# Designing a minibinder for the exodeoxyribonuclease 7 small subunit

The target is the exodeoxyribonuclease 7 small subunit from Desulfovibrionaceae.

Target sequence: MSAKKPTFEKNIDRLRAIVEQLESGELPLDLGVSLYKEGQTLAASCRTQLEEARLVVSQATPEGLKPFDHAAGEEN

Starting binder: MSLEEMEEILEELEEEFDEIEEEFEEAESKEELMEVFIKFTDLFKKLLILAEELEEEIRESGSKAAKEAYRRAIEIRKEILKNMREILDEL

All structures and binding effects described here are computed predictions, not measurements.

## Design 1: Phe37Met

Does the Phe37Met binder bind more tightly than the starting design?

Prediction: No; binding is weaker. Phe37, on the binder's second helix, rests against target Leu15 and Ala43. Methionine only grazes these and Val19, suggesting that a flexible chain fills this nonpolar patch less well than a ring.

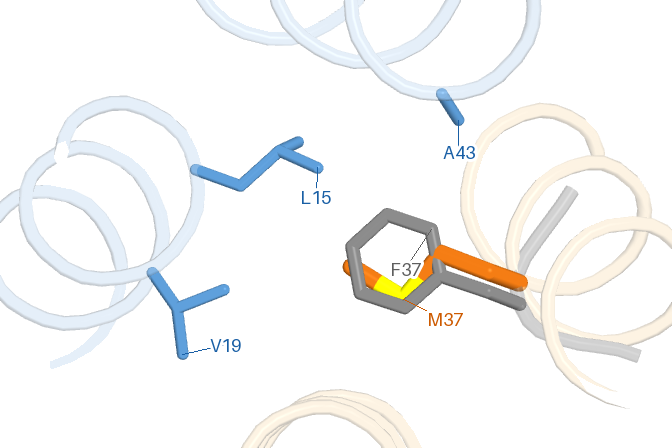
Phe37Met beside Leu15, Val19 and Ala43, with the old side chain gray, the new one orange and target residues blue. These views use one predicted model apiece and draw its polar contacts as dashes; only those that persist from model to model count as bonds in the text.

## Design 2: Met34Tyr

Does Met34Tyr hurt or help binding?

Prediction: It hurts badly. Met34, also on helix 2, lies against target Ala43, Cys46, Arg47 and Leu50. Tyrosine keeps these and adds Ile12, but binder Lys30 loses target Leu50, and binder Ile38 shifts its contacts. The rigid ring may displace its neighbors.

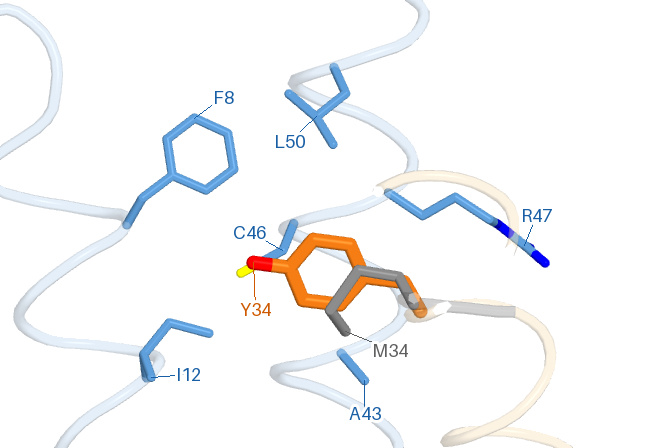
Met34Tyr among target Ile12, Ala43, Cys46, Arg47 and Leu50.

## Design 3: Phe44Tyr, Leu81His, Leu88Gln

What happens to affinity when Phe44Tyr, Leu81His and Leu88Gln are introduced together?

Prediction: Affinity falls sharply. Phe44 originally touches target Leu22, while on binder helix 3, Leu81 covers target Val19, Leu22 and Glu23, and Leu88 covers Ile12, Leu15 and Arg16. The variant cannot be placed reliably. Added polarity on this largely hydrophobic surface is a plausible cause, though no single substitution can be blamed.

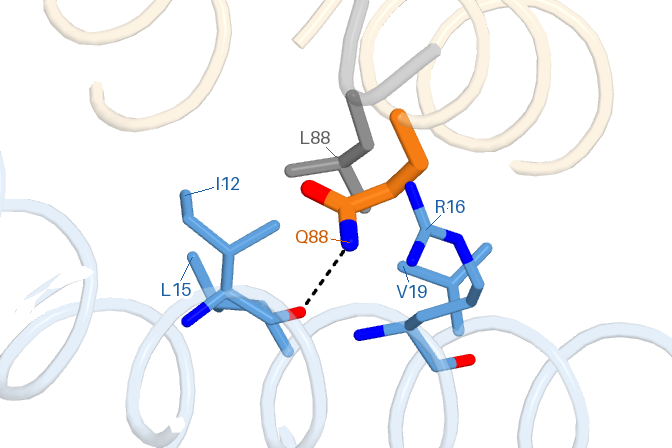
Leu88Gln near target Ile12, Leu15, Arg16 and Val19.

## Design 4: Asp42Ala

Does the Asp42Ala variant gain or lose affinity?

Prediction: Neither; affinity is about the same. Alanine only brushes target Tyr36, and the hydrogen bonds from binder Asp42 and Thr41 to target Gln40 disappear. They seem to contribute little, perhaps because water serves equally well. The starting design stays.

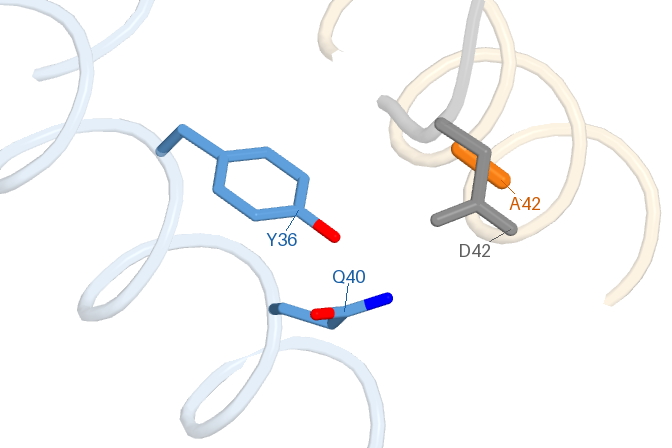
Asp42Ala near target Tyr36 and Gln40.

## Design 5: Phe37Ala

Does the Phe37Ala binder bind more tightly than the best design so far?

Prediction: No; binding is much weaker. Alanine makes no lasting contact where the ring meets target Leu15 and Ala43, and binder Glu35 loses its salt bridge to target Arg47. Removing the ring probably leaves a cavity.

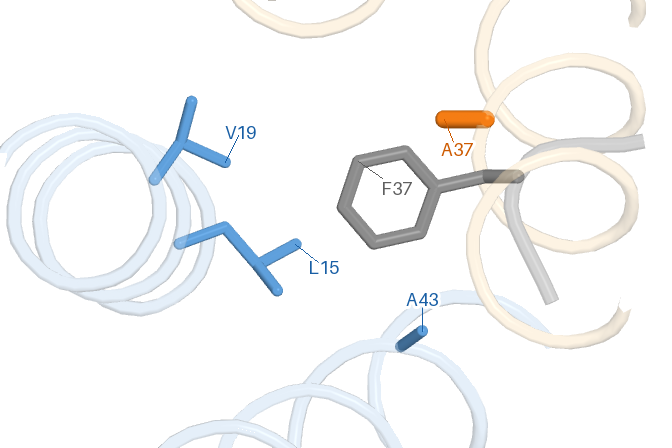
Phe37Ala near target Leu15, Val19 and Ala43.

## Design 6: Leu48Phe

Does Leu48Phe hurt or help binding?

Prediction: It helps. Leu48, on helix 2, touches target Leu29 and Val33; phenylalanine also reaches Gly32 and Tyr36. Glycine's lack of a side chain likely leaves room for the broad ring. Leu48Phe is carried forward.

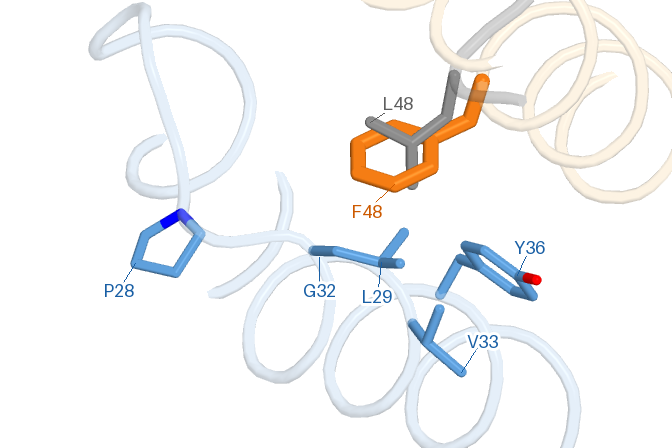
Leu48Phe beside target Leu29, Gly32, Val33 and Tyr36.

## Design 7: Glu35Arg, Phe37Glu, Lys45Trp

What happens to affinity with Glu35Arg, Phe37Glu and Lys45Trp?

Prediction: Affinity drops steeply. No dependable bound arrangement emerges. Arginine replaces the acid paired with target Arg47, glutamate brings charge to the patch at target Leu15, and tryptophan adds bulk where Lys45 meets target Tyr36. Any of these could contribute.

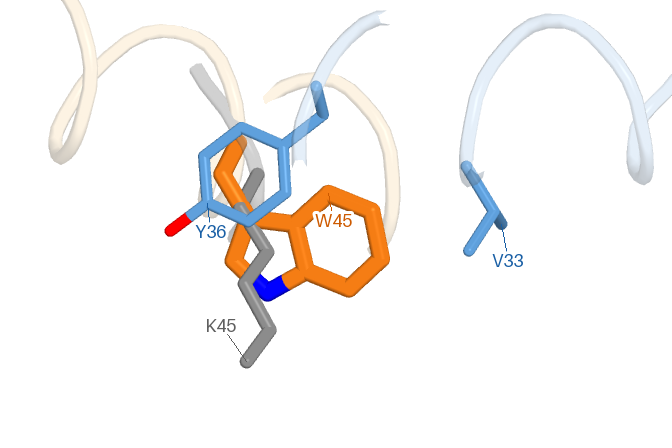
Lys45Trp near target Val33 and Tyr36.

## Design 8: Phe37Leu, Phe44His, Leu88Ile

Does combining Phe37Leu, Phe44His and Leu88Ile gain or lose affinity?

Prediction: It loses a great deal. Leu37 drops target Ala43 and scarcely reaches Leu15. His44 hydrogen-bonds to target Tyr36 but gives up Leu22, and Ile88 loses target Ile12 and the backbone hydrogen bond to Arg16. Thinner hydrophobic contact may explain the combined result.

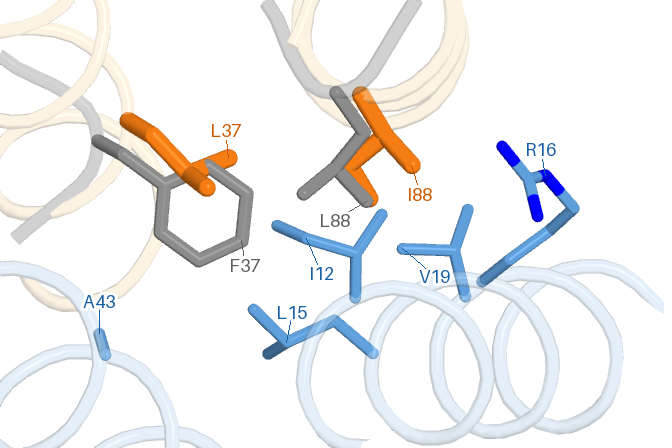
Leu88Ile and Phe37Leu near target Ile12, Leu15, Arg16, Val19 and Ala43.

## Design 9: Phe37Trp

Does the Phe37Trp binder bind more tightly than the best design so far?

Prediction: No; binding is weaker. Tryptophan retains target Leu15 and Ala43 and adds Gly39, but binder Phe44 and Phe48 lose target Tyr36, which binder Thr41 now touches. With smaller residues also faring worse, the site appears sized for phenylalanine.

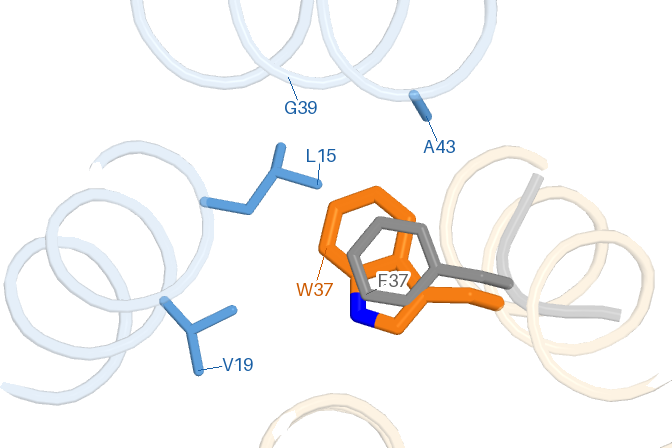
Phe37Trp beside target Leu15, Val19, Gly39 and Ala43.

## Design 10: Lys82Arg, Leu88Gly, Asp89Tyr

Do Lys82Arg, Leu88Gly and Asp89Tyr together hurt or help binding?

Prediction: They hurt greatly. The complex has no trustworthy model. Binder Lys82 and Asp89 only skim target Glu23 and Arg16 beforehand, whereas Leu88 is well seated. Glycine removes that side chain and tends to loosen helices, making it the likeliest cause, though it is not tested alone.

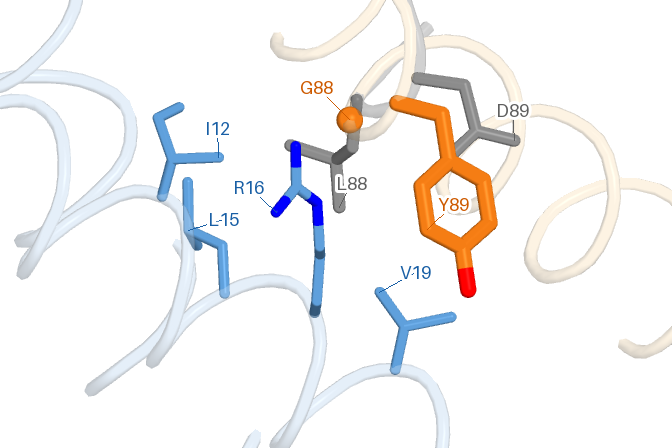
Leu88Gly and Asp89Tyr near target Ile12, Leu15, Arg16 and Val19.

## Design 11: Ile38Met

What happens to affinity when Ile38Met is introduced?

Prediction: Affinity falls. Methionine keeps isoleucine's contacts with target Ala43 and Arg47 and adds Ala44, while binder Phe48 loses target Tyr36. That loss, or the cost of ordering a flexible chain, may outweigh the added reach.

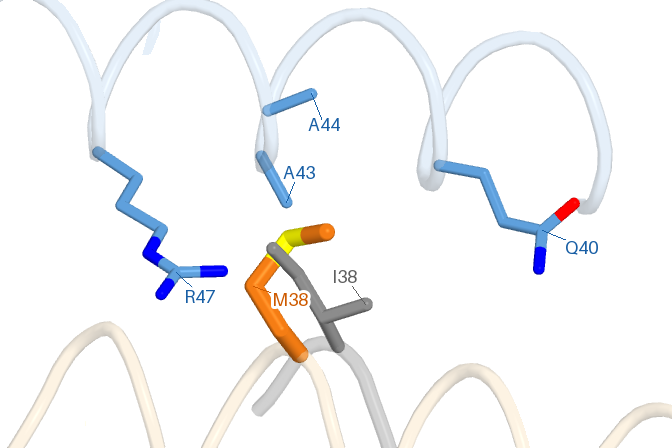
Ile38Met beside target Gln40, Ala43, Ala44 and Arg47.

## Design 12: Leu91Ile

Does the Leu91Ile variant gain or lose affinity?

Prediction: Neither; affinity is conserved. At the binder's C-terminus, isoleucine keeps target Ile12 and adds Phe8, while binder Glu31 comes near the like-charged target Glu51. These effects may cancel or simply be small. Leu91 stays.

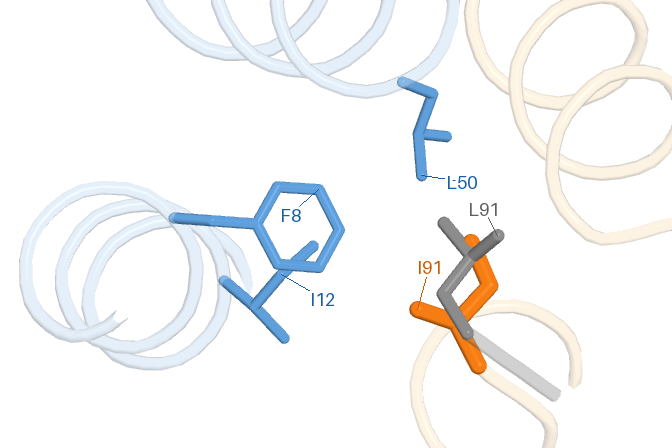
Leu91Ile near target Phe8, Ile12 and Leu50.

## Design 13: Phe44Ile

Does the Phe44Ile binder bind more tightly than the best design so far?

Prediction: No; binding is weaker. Phe44, on helix 2, spans target Leu22 and Tyr36. Isoleucine holds neither consistently, apparently giving up the ring's contacts with nothing in return.

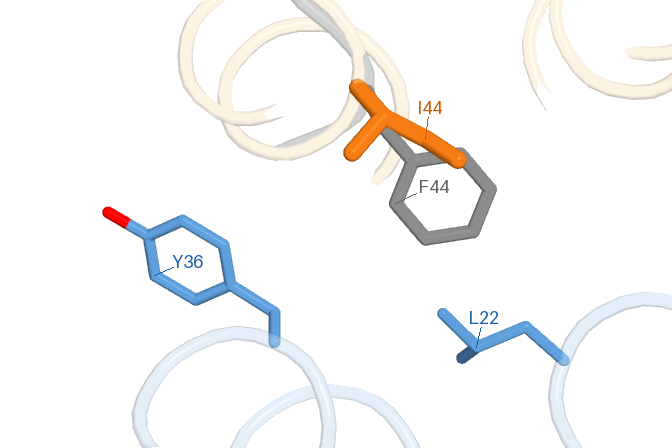
Phe44Ile near target Leu22 and Tyr36.

## Design 14: Phe48Tyr

Does Phe48Tyr hurt or help binding?

Prediction: Neither. Tyrosine keeps target Leu29, Gly32 and Tyr36 but loses Val33. The ring seems to be what matters, with the hydroxyl adding no evident benefit. Phe48 stays.

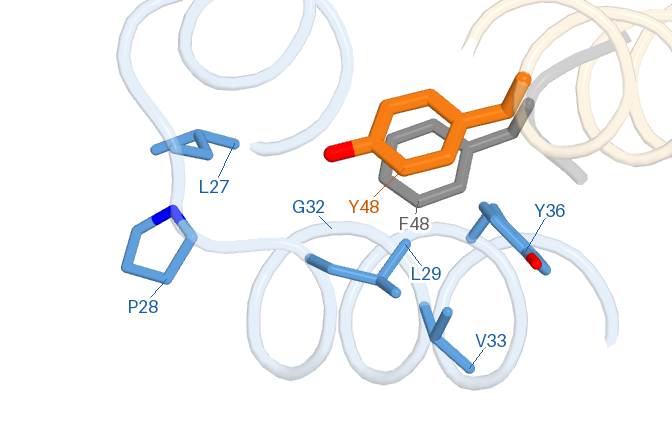
Phe48Tyr beside target Leu29, Gly32, Val33 and Tyr36.

## Design 15: Glu35Asp, Lys45Ala, Glu52His

What happens to affinity with Glu35Asp, Lys45Ala and Glu52His?

Prediction: Affinity rises. Asp35 preserves the salt bridge to target Arg47 and now also nestles against it, while Ala45 and His52 still touch target Tyr36 and Leu29, respectively. Binder Glu31 gains contact with Arg47 as Ile38 loses it, and binder Asp42 regains its bond to target Gln40. A closer fit around Arg47 may help, but the credit cannot be divided. All three substitutions are carried forward.

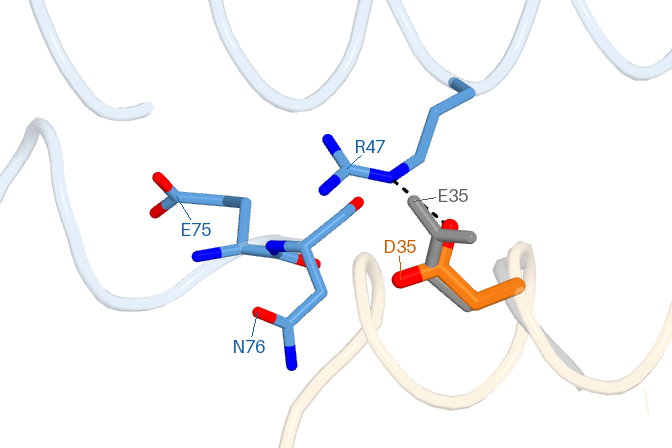
Glu35Asp with target Arg47, Glu75 and Asn76.

## Design 16: Asp42Ser

Does the Asp42Ser variant gain or lose affinity?

Prediction: Neither; affinity barely changes. Serine keeps the hydrogen bond to target Gln40. Together with the alanine result, this suggests that neither charge nor bonding matters much here. Asp42 stays.

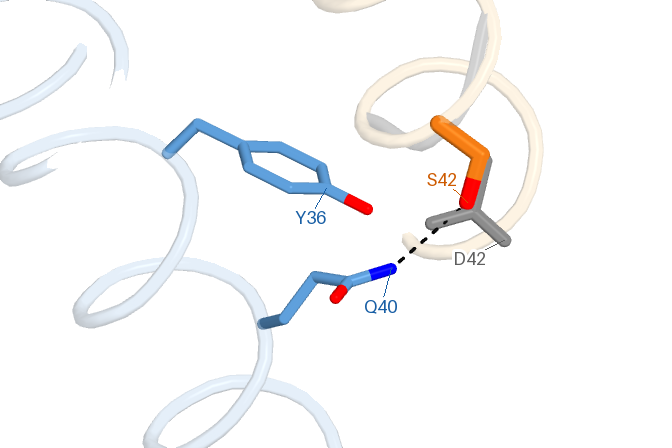
Asp42Ser near target Tyr36 and Gln40.

## Design 17: Phe44Asp

Does the Phe44Asp binder bind more tightly than the best design so far?

Prediction: Yes, it binds more tightly. Aspartate gives up target Leu22 but settles against Tyr36, hydrogen-bonding to it through both side chain and backbone. Binder Arg77 also bonds to Tyr36, and binder Phe37 reaches target Val19. This polar network, which isoleucine's side chain cannot form, probably repays the lost ring. His44 also bonds to Tyr36 in design 8, but its companion substitutions obscure its effect. Phe44Asp is carried forward.

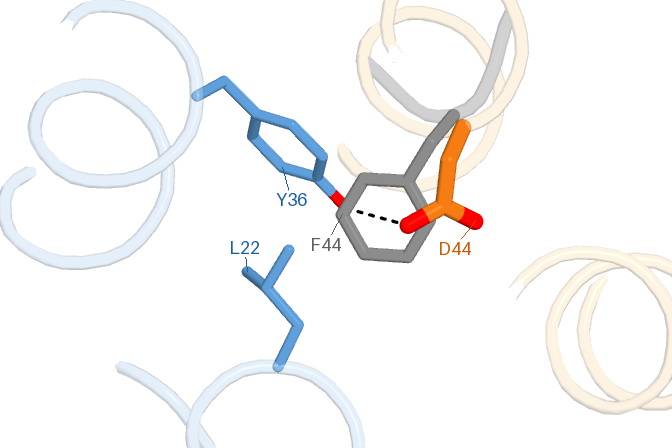
Phe44Asp near target Leu22 and Tyr36.

## Design 18: Leu81Ile, Leu88Ile, Leu91Met

Do Leu81Ile, Leu88Ile and Leu91Met together hurt or help binding?

Prediction: Neither. Ile81 loses target Val19, Ile88 keeps its side-chain contacts but loses the backbone bond to target Arg16, and Met91 still touches target Phe8 and Ile12. Binder Met34 also loses target Leu50. This face seems to tolerate similar hydrophobic residues, and the leucines stay.

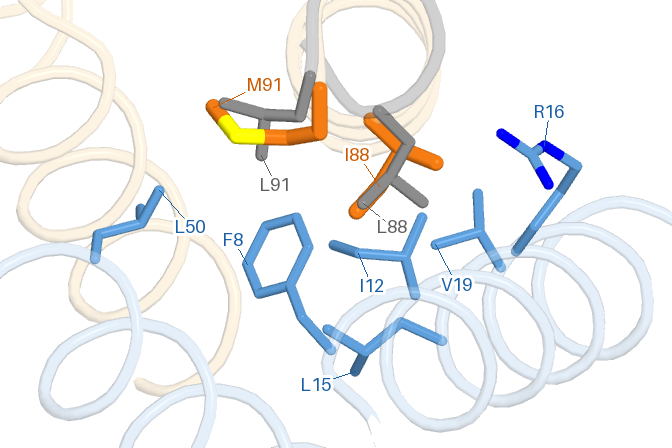
Leu88Ile and Leu91Met near target Phe8, Ile12, Leu15, Arg16 and Val19.

## The final design

Design 17 is the best overall, carrying Glu35Asp, Phe44Asp, Lys45Ala, Leu48Phe and Glu52His. It is predicted to bind far better than the start, with a confidently modelled interface.

Final binder: MSLEEMEEILEELEEEFDEIEEEFEEAESKEELMDVFIKFTDLDAKLFILAHELEEEIRESGSKAAKEAYRRAIEIRKEILKNMREILDEL

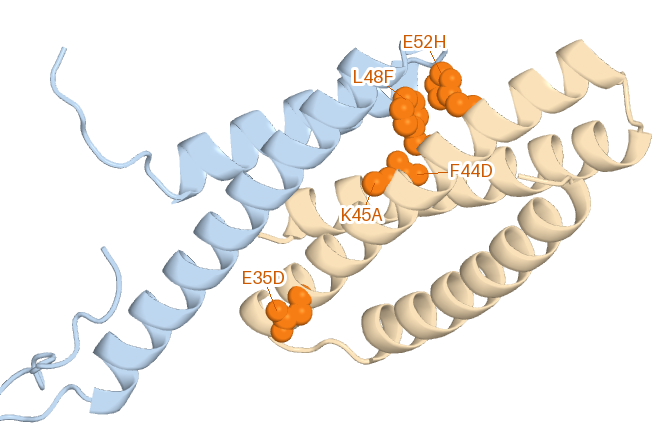
The final complex, with the target pale blue, the binder pale orange and substituted side chains as orange spheres.

## What this target wants

The predictions favor closely fitted hydrophobic residues on binder helix 2: Phe37 against target Leu15, Val19 and Ala43, Met34 and Ile38 around target Ala43, and phenylalanine or tyrosine at 48 over target Gly32. On helix 3, they favor aliphatic residues at 81 and 88, facing the target's stretch from Ile12 to Glu23.

The favored polar contacts are specific: Asp44, joined by binder Arg77, at target Tyr36, and an acid at 35 facing target Arg47. Asp35, Ala45 and His52 are supported only as a set. Binder positions 42 and 91 tolerate the replacements tried.

The predictions argue against resizing Phe37 or introducing Tyr34, Met38 or Ile44. Evidence from combined substitutions also cautions against charge at 37, arginine at 35, polar residues at 81 and 88, and glycine at 88.